# A helical minibinder against a halobacterial Tat signal domain protein

The starting design is a 63-residue minibinder that rests its second and third helices on the strands and loops of its target, a Tat (twin-arginine translocation) pathway signal sequence domain-containing protein from Halobacteria.

Target sequence: MSLPTRRRFLQAGFLTASVGSSGCLGLFESYPQTGLLLVNWGGEQPRTVVVRVTDTDDETLYHDTLTVPADGRLERENIVDTGPINVSAYVEGNPEFPFDRFFDFAGCRAARPVITVRNGVVTRIGKQDTCRPDEEPHD

Starting binder: QDFEEIFSDGQFSNLIKAYRKLKRENSSPEQIENVFDAILEYLVENYGFDEDFTEEDLEALIQ

Co-folded model of the target and the binder:
């Protein structure tokens, strides 16, 4: 006689408890596939930006040389999917004026650093993210 | 305001170097103003400066 099993009382409860016993809190930290935006603010010519993204051990996660159109923008998707990160950038020809900023996008659904160039130098590294709706007043 | 922290800030230092380079090269007033605006934005965001801080105030700060 094949009767219904008692397994429905023991659904995923035991498995959840087993998984939760040793470090499941650490398993809840996730990072988005982080993008990148470059803005050539009011520039009369294209600017070439050297971008380096590193982890907390200063290991390179992303490195590229990107040309942003005059008064234009350039987007990249999925440059890193881990964090925390440090974003460092300078304009080619002006390596003596680097700019860098640290980000931790843990728990965000989407995120991208925003690199602003004015007059041939990086003047700001901001962000756009969807971590908490009330924390994103500007980019 | 914490002036010692500001002067050890490498990003502020780099913005000031860029500003001084534009001044030395006799760059247009518009170009100089654009970099000054970036410096002001940085000071407001990171050190709580008033937005009415002027270029003359900056010159006095970094003399």
């Amino acid at each position: 006689m094949s009767l219904p099993t008692r397994r429905r009382f023991l659904q995923a409860g035991f498995l959840t408890a087993s998984v939760g016993s040793s470090g499941c809190l650490g398993l809840f930290e996730s990072y988005p596939q982080t993008g990148l935006l470059l803005v050539n603010w009011g520039g009369e010519q294209p600017r070439t930006v050297v971008v380096r993204v590193t982890d907390t051990d200063d290991e390179t996660l992303y490195h590229d040389t990107l040309t942003v159109p005059a008064d234009g923008r350039l987007e990249r998707e999925n440059i890193v999917d881990t964090g925390p990160i440090n974003v460092s950038a300078y304009v080619e020809g002006n390596p003596e004026f680097p700019f860098d900023r640290f980000f931790d996008f843990a728990g965000c659904r989407a995120a991208r650093p925003v690199i602003t160039v004015r007059n041939g130098v990086v003047t700001r590294i901001g962000k756009q993210d969807t971590c908490r709706p009330d924390e994103e007043p500007h980019d | 305001q914490d002036f010692e922290e500001i002067f050890s800030d490498g990003q502020f230092s780099n913005l000031i170097k860029a500003y001084r380079k534009l001044k030395r090269e006799n760059s247009s007033p518009e170009q100089i103003e654009n970099v000054f605006d970036a410096i002001l934005e940085y000071l407001v965001e990171n050190y709580g400066f008033d937005e009415d801080f002027t270029e003359e105030d900056l010159e006095a700060l970094i003399q």

On the binder's helix 2, Asn14, Lys17, Ala18 and Lys21 gather around target Phe97, while Gln11 and Leu15 meet target Phe99. Helix 3 touches target Phe99, Asn119 and Thr123, and its Glu41 and Glu45 form salt bridges with target Arg118 and Arg124.

Every structure and every shift in binding here is computed, not measured. Each trial alters the template, meaning the best design so far.

## Around target Arg118, Pro98 and Phe99

Trial 1 changes binder glutamate 41 to tyrosine, which seems to hurt predicted binding. Glu41 pairs with target Arg118, whose positive charge a neutral ring cannot balance. The variant has no reliable modelled placement, so the lost charge pair is an inferred cause.

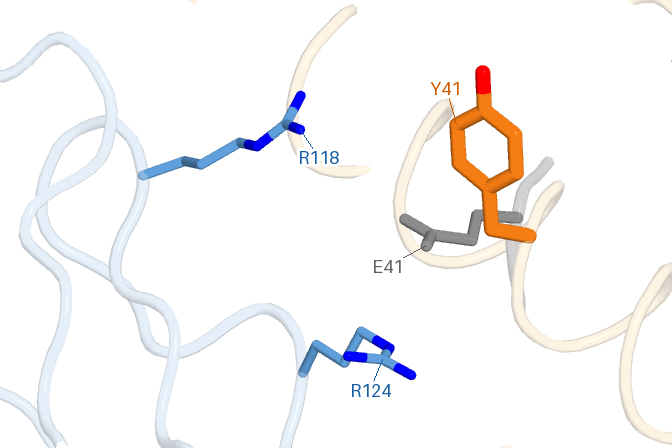
Glutamate 41 to tyrosine beside target Arg118 and Arg124, with the old side chain gray, the new one orange and target residues blue. These views use one predicted model apiece and draw its polar contacts as dashes; the text counts only contacts that most of the models share.

In trial 2, the binder bearing asparagine 14 to serine is predicted to stick worse than the template. Asn14 lies against target Phe97 and hydrogen-bonds to the backbone of target Pro98. Serine's contacts are uncertain, but it may be too short to do both jobs.

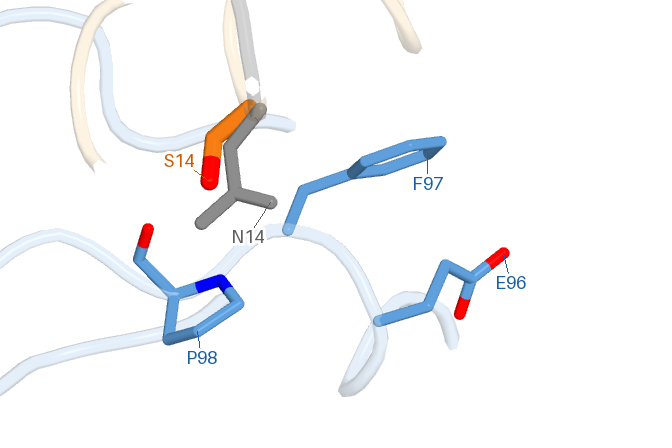
Asparagine 14 to serine, laid onto the template's pose, with target Glu96, Phe97 and Pro98.

From what the model says, trial 3, tyrosine 42 to isoleucine, likely diminishes binding. Binder Tyr42 leans on target Phe99. No clear arrangement emerges for isoleucine, which is hydrophobic but presumably lacks the reach and flat face of a ring.

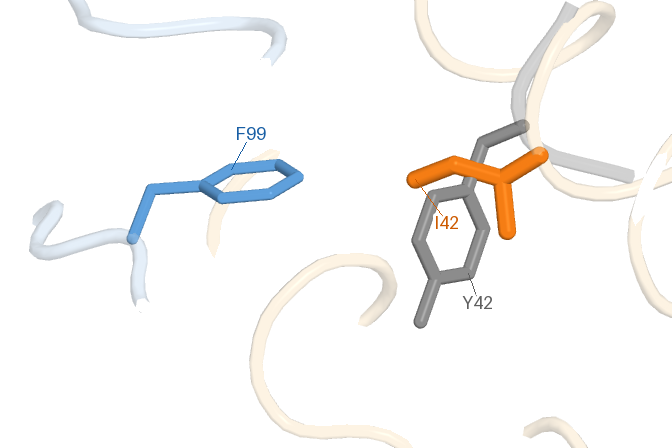
Tyrosine 42 to isoleucine, laid onto the template's pose, with target Phe99.

With glutamine 11 to arginine and glutamine 31 to valine in trial 4, the binder's predicted hold loosens. Gln11 touches target Phe99 and hydrogen-bonds to the backbone of target Asp100, while Gln31 touches target Asn119 and bonds to it through its own backbone. Arginine adds length and charge, and valine suits helices less well, but the variant cannot be placed reliably and neither change can be singled out.

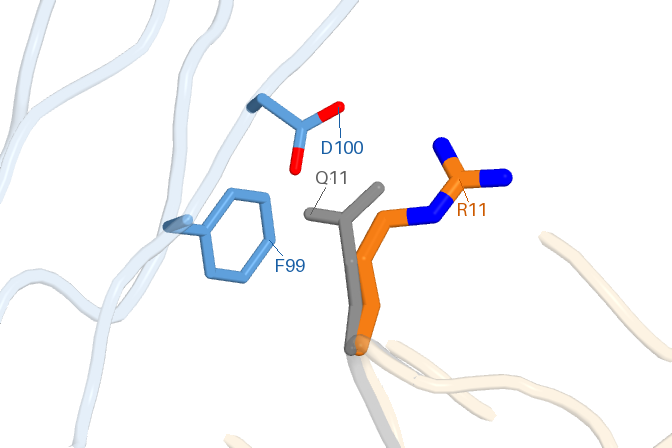
Glutamine 11 to arginine, overlaid on the template's pose, with target Phe99 and Asp100.

For trial 5, consider glutamate 41 to aspartate. Relative to the template, computed affinity is lowered. The charge survives on a side chain one carbon shorter, and the binding geometry is unresolved. Together with the tyrosine result, this suggests that pairing with target Arg118 from here takes both charge and reach.

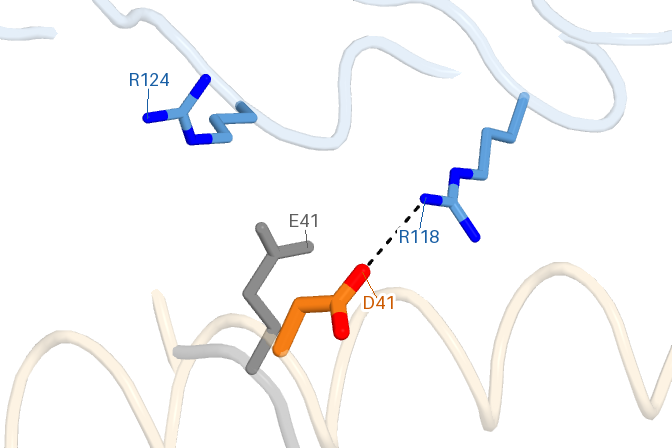
Glutamate 41 to aspartate, with target Arg118 and Arg124.

## Around target Phe97 and the Asn119 loop

Upon changing asparagine 14 to glutamine in trial 6, the complex is expected to form less readily. Glutamine keeps the amide that bonds to target Pro98 but carries it farther out, and the model finds no convincing fit. Since serine also loses ground, asparagine's particular geometry probably matters.

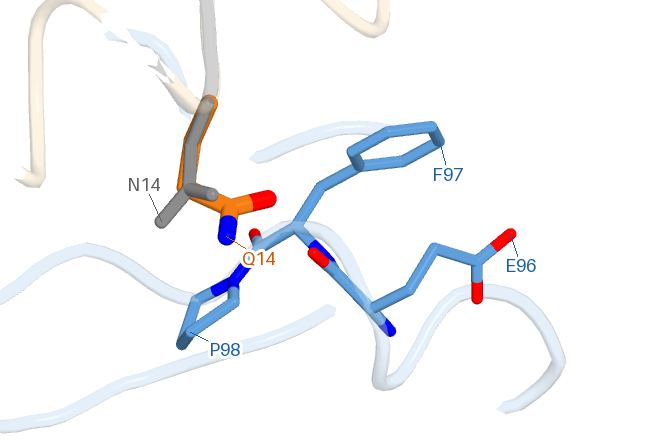
Asparagine 14 to glutamine, overlaid on the template's pose, with target Glu96, Phe97 and Pro98.

Trial 7, alanine 18 to serine, seems to hurt modelled binding. The alanine methyl touches target Phe97 and Val121. Serine's placement is uncertain, but a small hydroxyl among these hydrophobic groups may give up water without finding a partner.

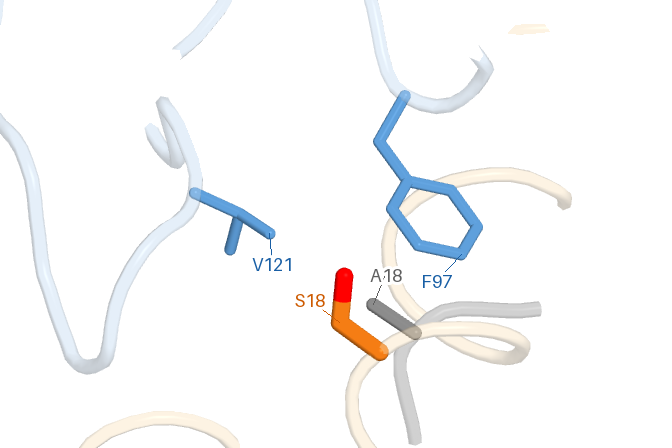
Alanine 18 to serine, with target Phe97 and Val121.

In trial 8, the binder bearing leucine 15 to proline and alanine 18 to tyrosine is predicted to stick less well than the template. Binder Leu15 contacts target Phe99 and Thr123. Proline offers less surface and lacks the backbone NH that helices rely on, while tyrosine adds bulk beside target Phe97. A distorted helix is plausible, but there is no trustworthy pose, and this trial cannot separate the changes.

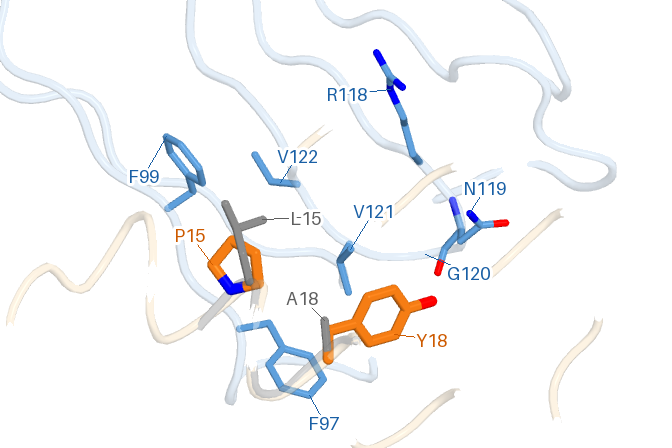
Alanine 18 to tyrosine and leucine 15 to proline, laid onto the template's pose, near target Phe97, Phe99 and Arg118 through Val122.

According to the model, trial 9, alanine 18 to tyrosine with glutamine 31 to glutamate, likely enhances binding greatly. Tyr18 keeps alanine's contacts with target Phe97 and Val121, extends to target Asn119 and Gly120, and hydrogen-bonds to the Gly120 backbone. Binder Glu31 still touches Asn119 but loses the backbone hydrogen bond.

Unlike serine, tyrosine offers a broad hydrophobic face and carries its hydroxyl far enough to reach the loop. That could explain the gain, though neither change is tested alone. It also points to proline as the likelier problem in trial 8. Both Tyr18 and Glu31 enter the template.

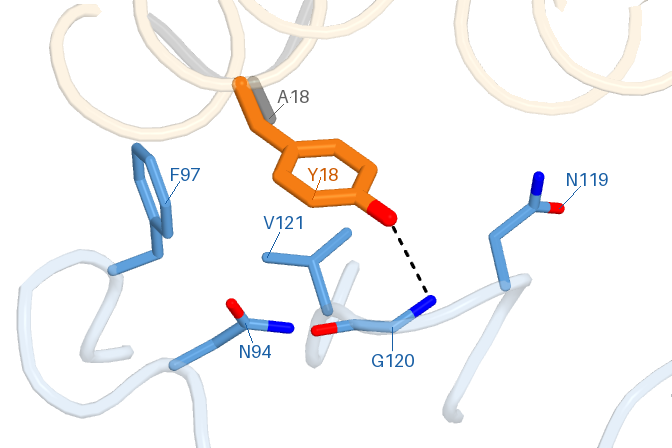
Alanine 18 to tyrosine, with target Asn94, Phe97, Asn119, Gly120 and Val121.

## The target strands at Asp100 and Arg118

With glutamine 11 to tryptophan in trial 10, the predicted hold loosens sharply. A large, rigid ring replaces the amide beside target Phe99 and Asp100, and the model cannot settle on a position for the binder. Tryptophan may crowd the strand and disrupt the hydrogen bond to its backbone.

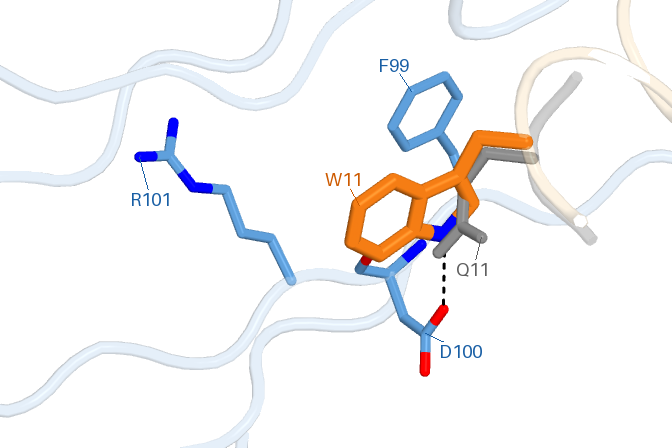
Glutamine 11 to tryptophan, with target Phe99, Asp100 and Arg101.

For trial 11, consider tyrosine 18 to arginine with asparagine 34 to aspartate. Computed affinity falls far below the template's. In the template, Tyr18 spans target Phe97 and the Gly120 loop, and the backbone of binder Asn34 hydrogen-bonds to target Arg118. Flexible, charged arginine may be a poor substitute for the ring, but the new contacts are unknown and this trial alone cannot assign blame.

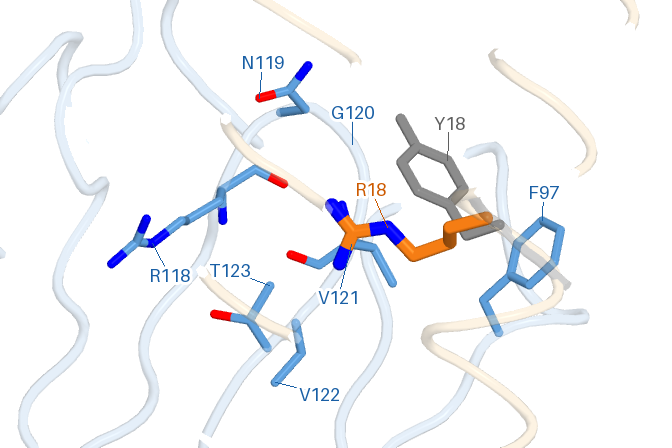
Tyrosine 18 to arginine, overlaid on the template's pose, with target Phe97 and Arg118 through Thr123.

Upon changing only asparagine 34 to aspartate in trial 12, the complex is predicted to form more readily. The backbone hydrogen bond gives way to a salt bridge with target Arg118, and binder Tyr18 gains a hydrogen bond to target Asn119. Aspartate adds a complementary charge with little change in shape, which probably explains the benefit and implicates arginine 18 in the previous loss. Asp34 is carried forward.

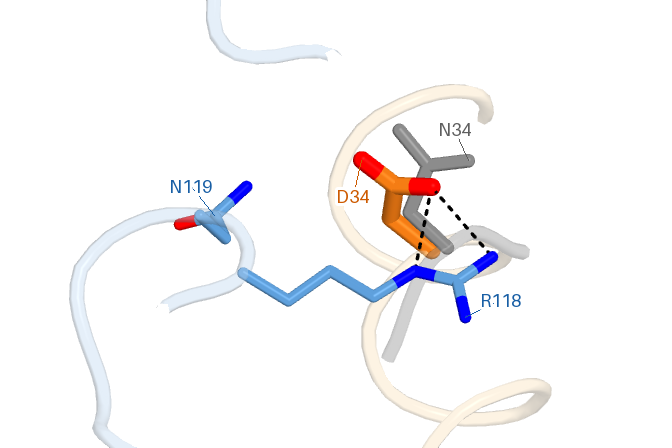
Asparagine 34 to aspartate, with target Arg118 and Asn119.

Trial 13, glutamine 11 to asparagine, seems to help predicted binding. Asn11 keeps the contact with target Phe99 and the bond to the target Asp100 backbone, though it no longer presses against Asp100 as the template's glutamine does. Elsewhere, binder Asn14 now nestles against target Pro98, and binder Glu31 regains contact with target Asn119. A shorter amide may let the helices seat better, consistent with tryptophan's poor showing. Asn11 joins the template.

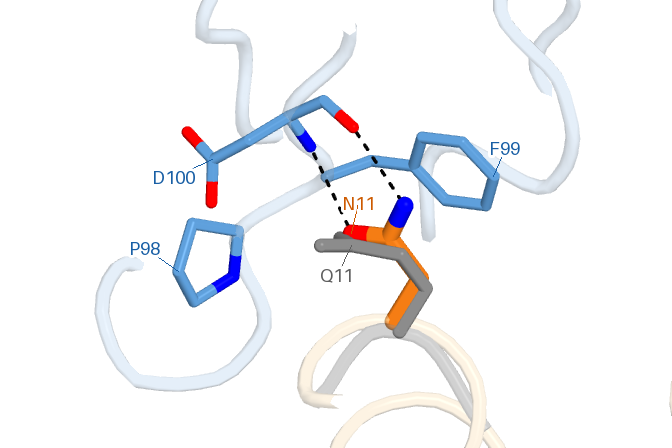
Glutamine 11 to asparagine, with target Pro98, Phe99 and Asp100.

## The target loop at Glu96

In trial 14, the binder bearing glutamate 4 to proline and lysine 17 to arginine is expected to stick about as well as the template. Position 4, in helix 1, makes no lasting contact with the target either way. Arg17 keeps lysine's contact with target Phe97 and adds a hydrogen bond to the target Glu96 backbone. Binder Ala38 now touches target Arg118, but binder Asn14 loses its packing against target Pro98. Neither change is kept.

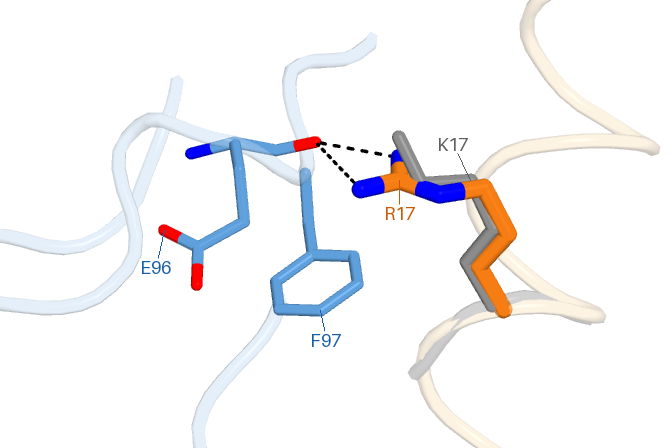
Lysine 17 to arginine, with target Glu96 and Phe97.

From what the model says, trial 15, lysine 17 to arginine alone, likely has little or no effect on binding. The bond to target Glu96 appears again, and the packing against target Pro98 again disappears. These may offset each other, so an extra hydrogen bond need not be a net gain. The template stands.

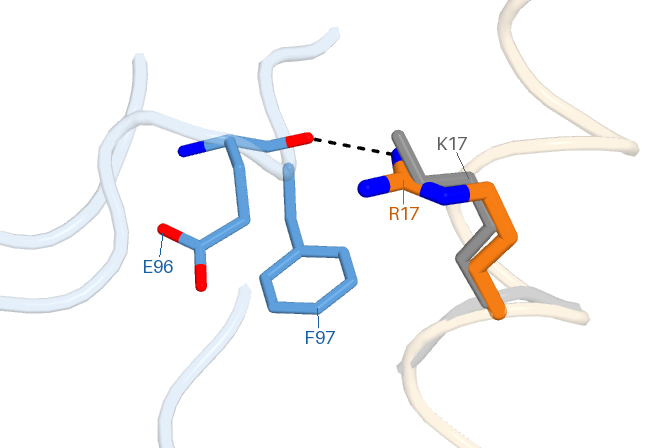
Lysine 17 to arginine, beside target Glu96 and Phe97.

With lysine 17 to arginine and proline 29 to glutamate in trial 16, the modelled hold is essentially unchanged. Arginine makes the same trade between target Glu96 and Pro98. Binder position 29, in helix 3, has no persistent target contact before or after, which may be why it adds nothing. The template is retained.

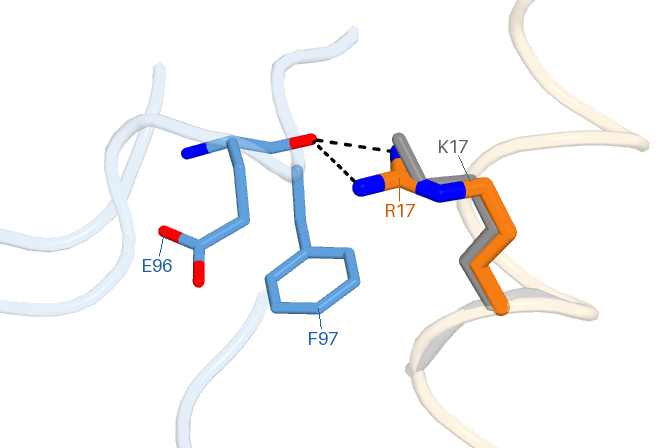
Lysine 17 to arginine, shown against target Glu96 and Phe97.

## The interface as a whole

The best design is that of trial 13, predicted to bind far better than the start and with a confidently modelled interface. It carries glutamine 11 to asparagine, alanine 18 to tyrosine, glutamine 31 to glutamate and asparagine 34 to aspartate.

Final binder: QDFEEIFSDGNFSNLIKYYRKLKRENSSPEEIEDVFDAILEYLVENYGFDEDFTEEDLEALIQ

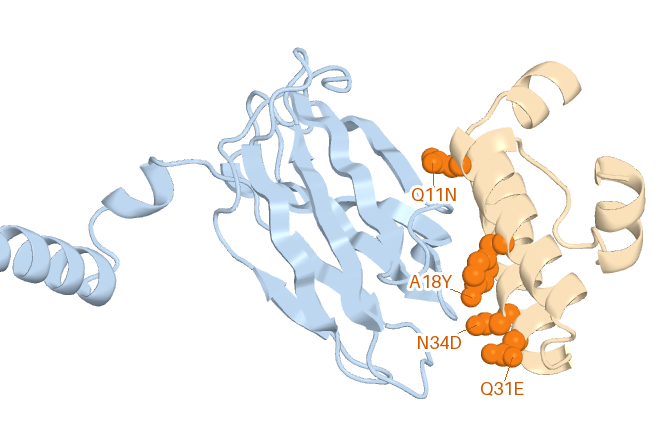
The final complex, with the target pale blue, the binder pale orange and side chains that differ from the start as orange spheres.

The predictions favor a binder that covers target Phe97 and Phe99 while hydrogen-bonding to nearby backbone. On helix 2, that means short amides at 11 and 14, and tyrosine at 18, gained alongside Glu31, reaching the target's Asn119 and Gly120. Lysine and arginine serve about equally at 17.

On helix 3, they favor an aromatic ring at 42 and acids facing target Arg118: full-length glutamate at 41 and aspartate at 34, although the Asp34 salt bridge is not among the final model's contacts. Binder Lys21, Val35, Ala38 and Glu45 also line the interface but are untested.

The predictions argue against bulk at 11, a longer or shorter side chain at 14, serine or arginine at 18, loss of charge or reach at 41, isoleucine at 42, and probably proline in place of the hydrophobic Leu15.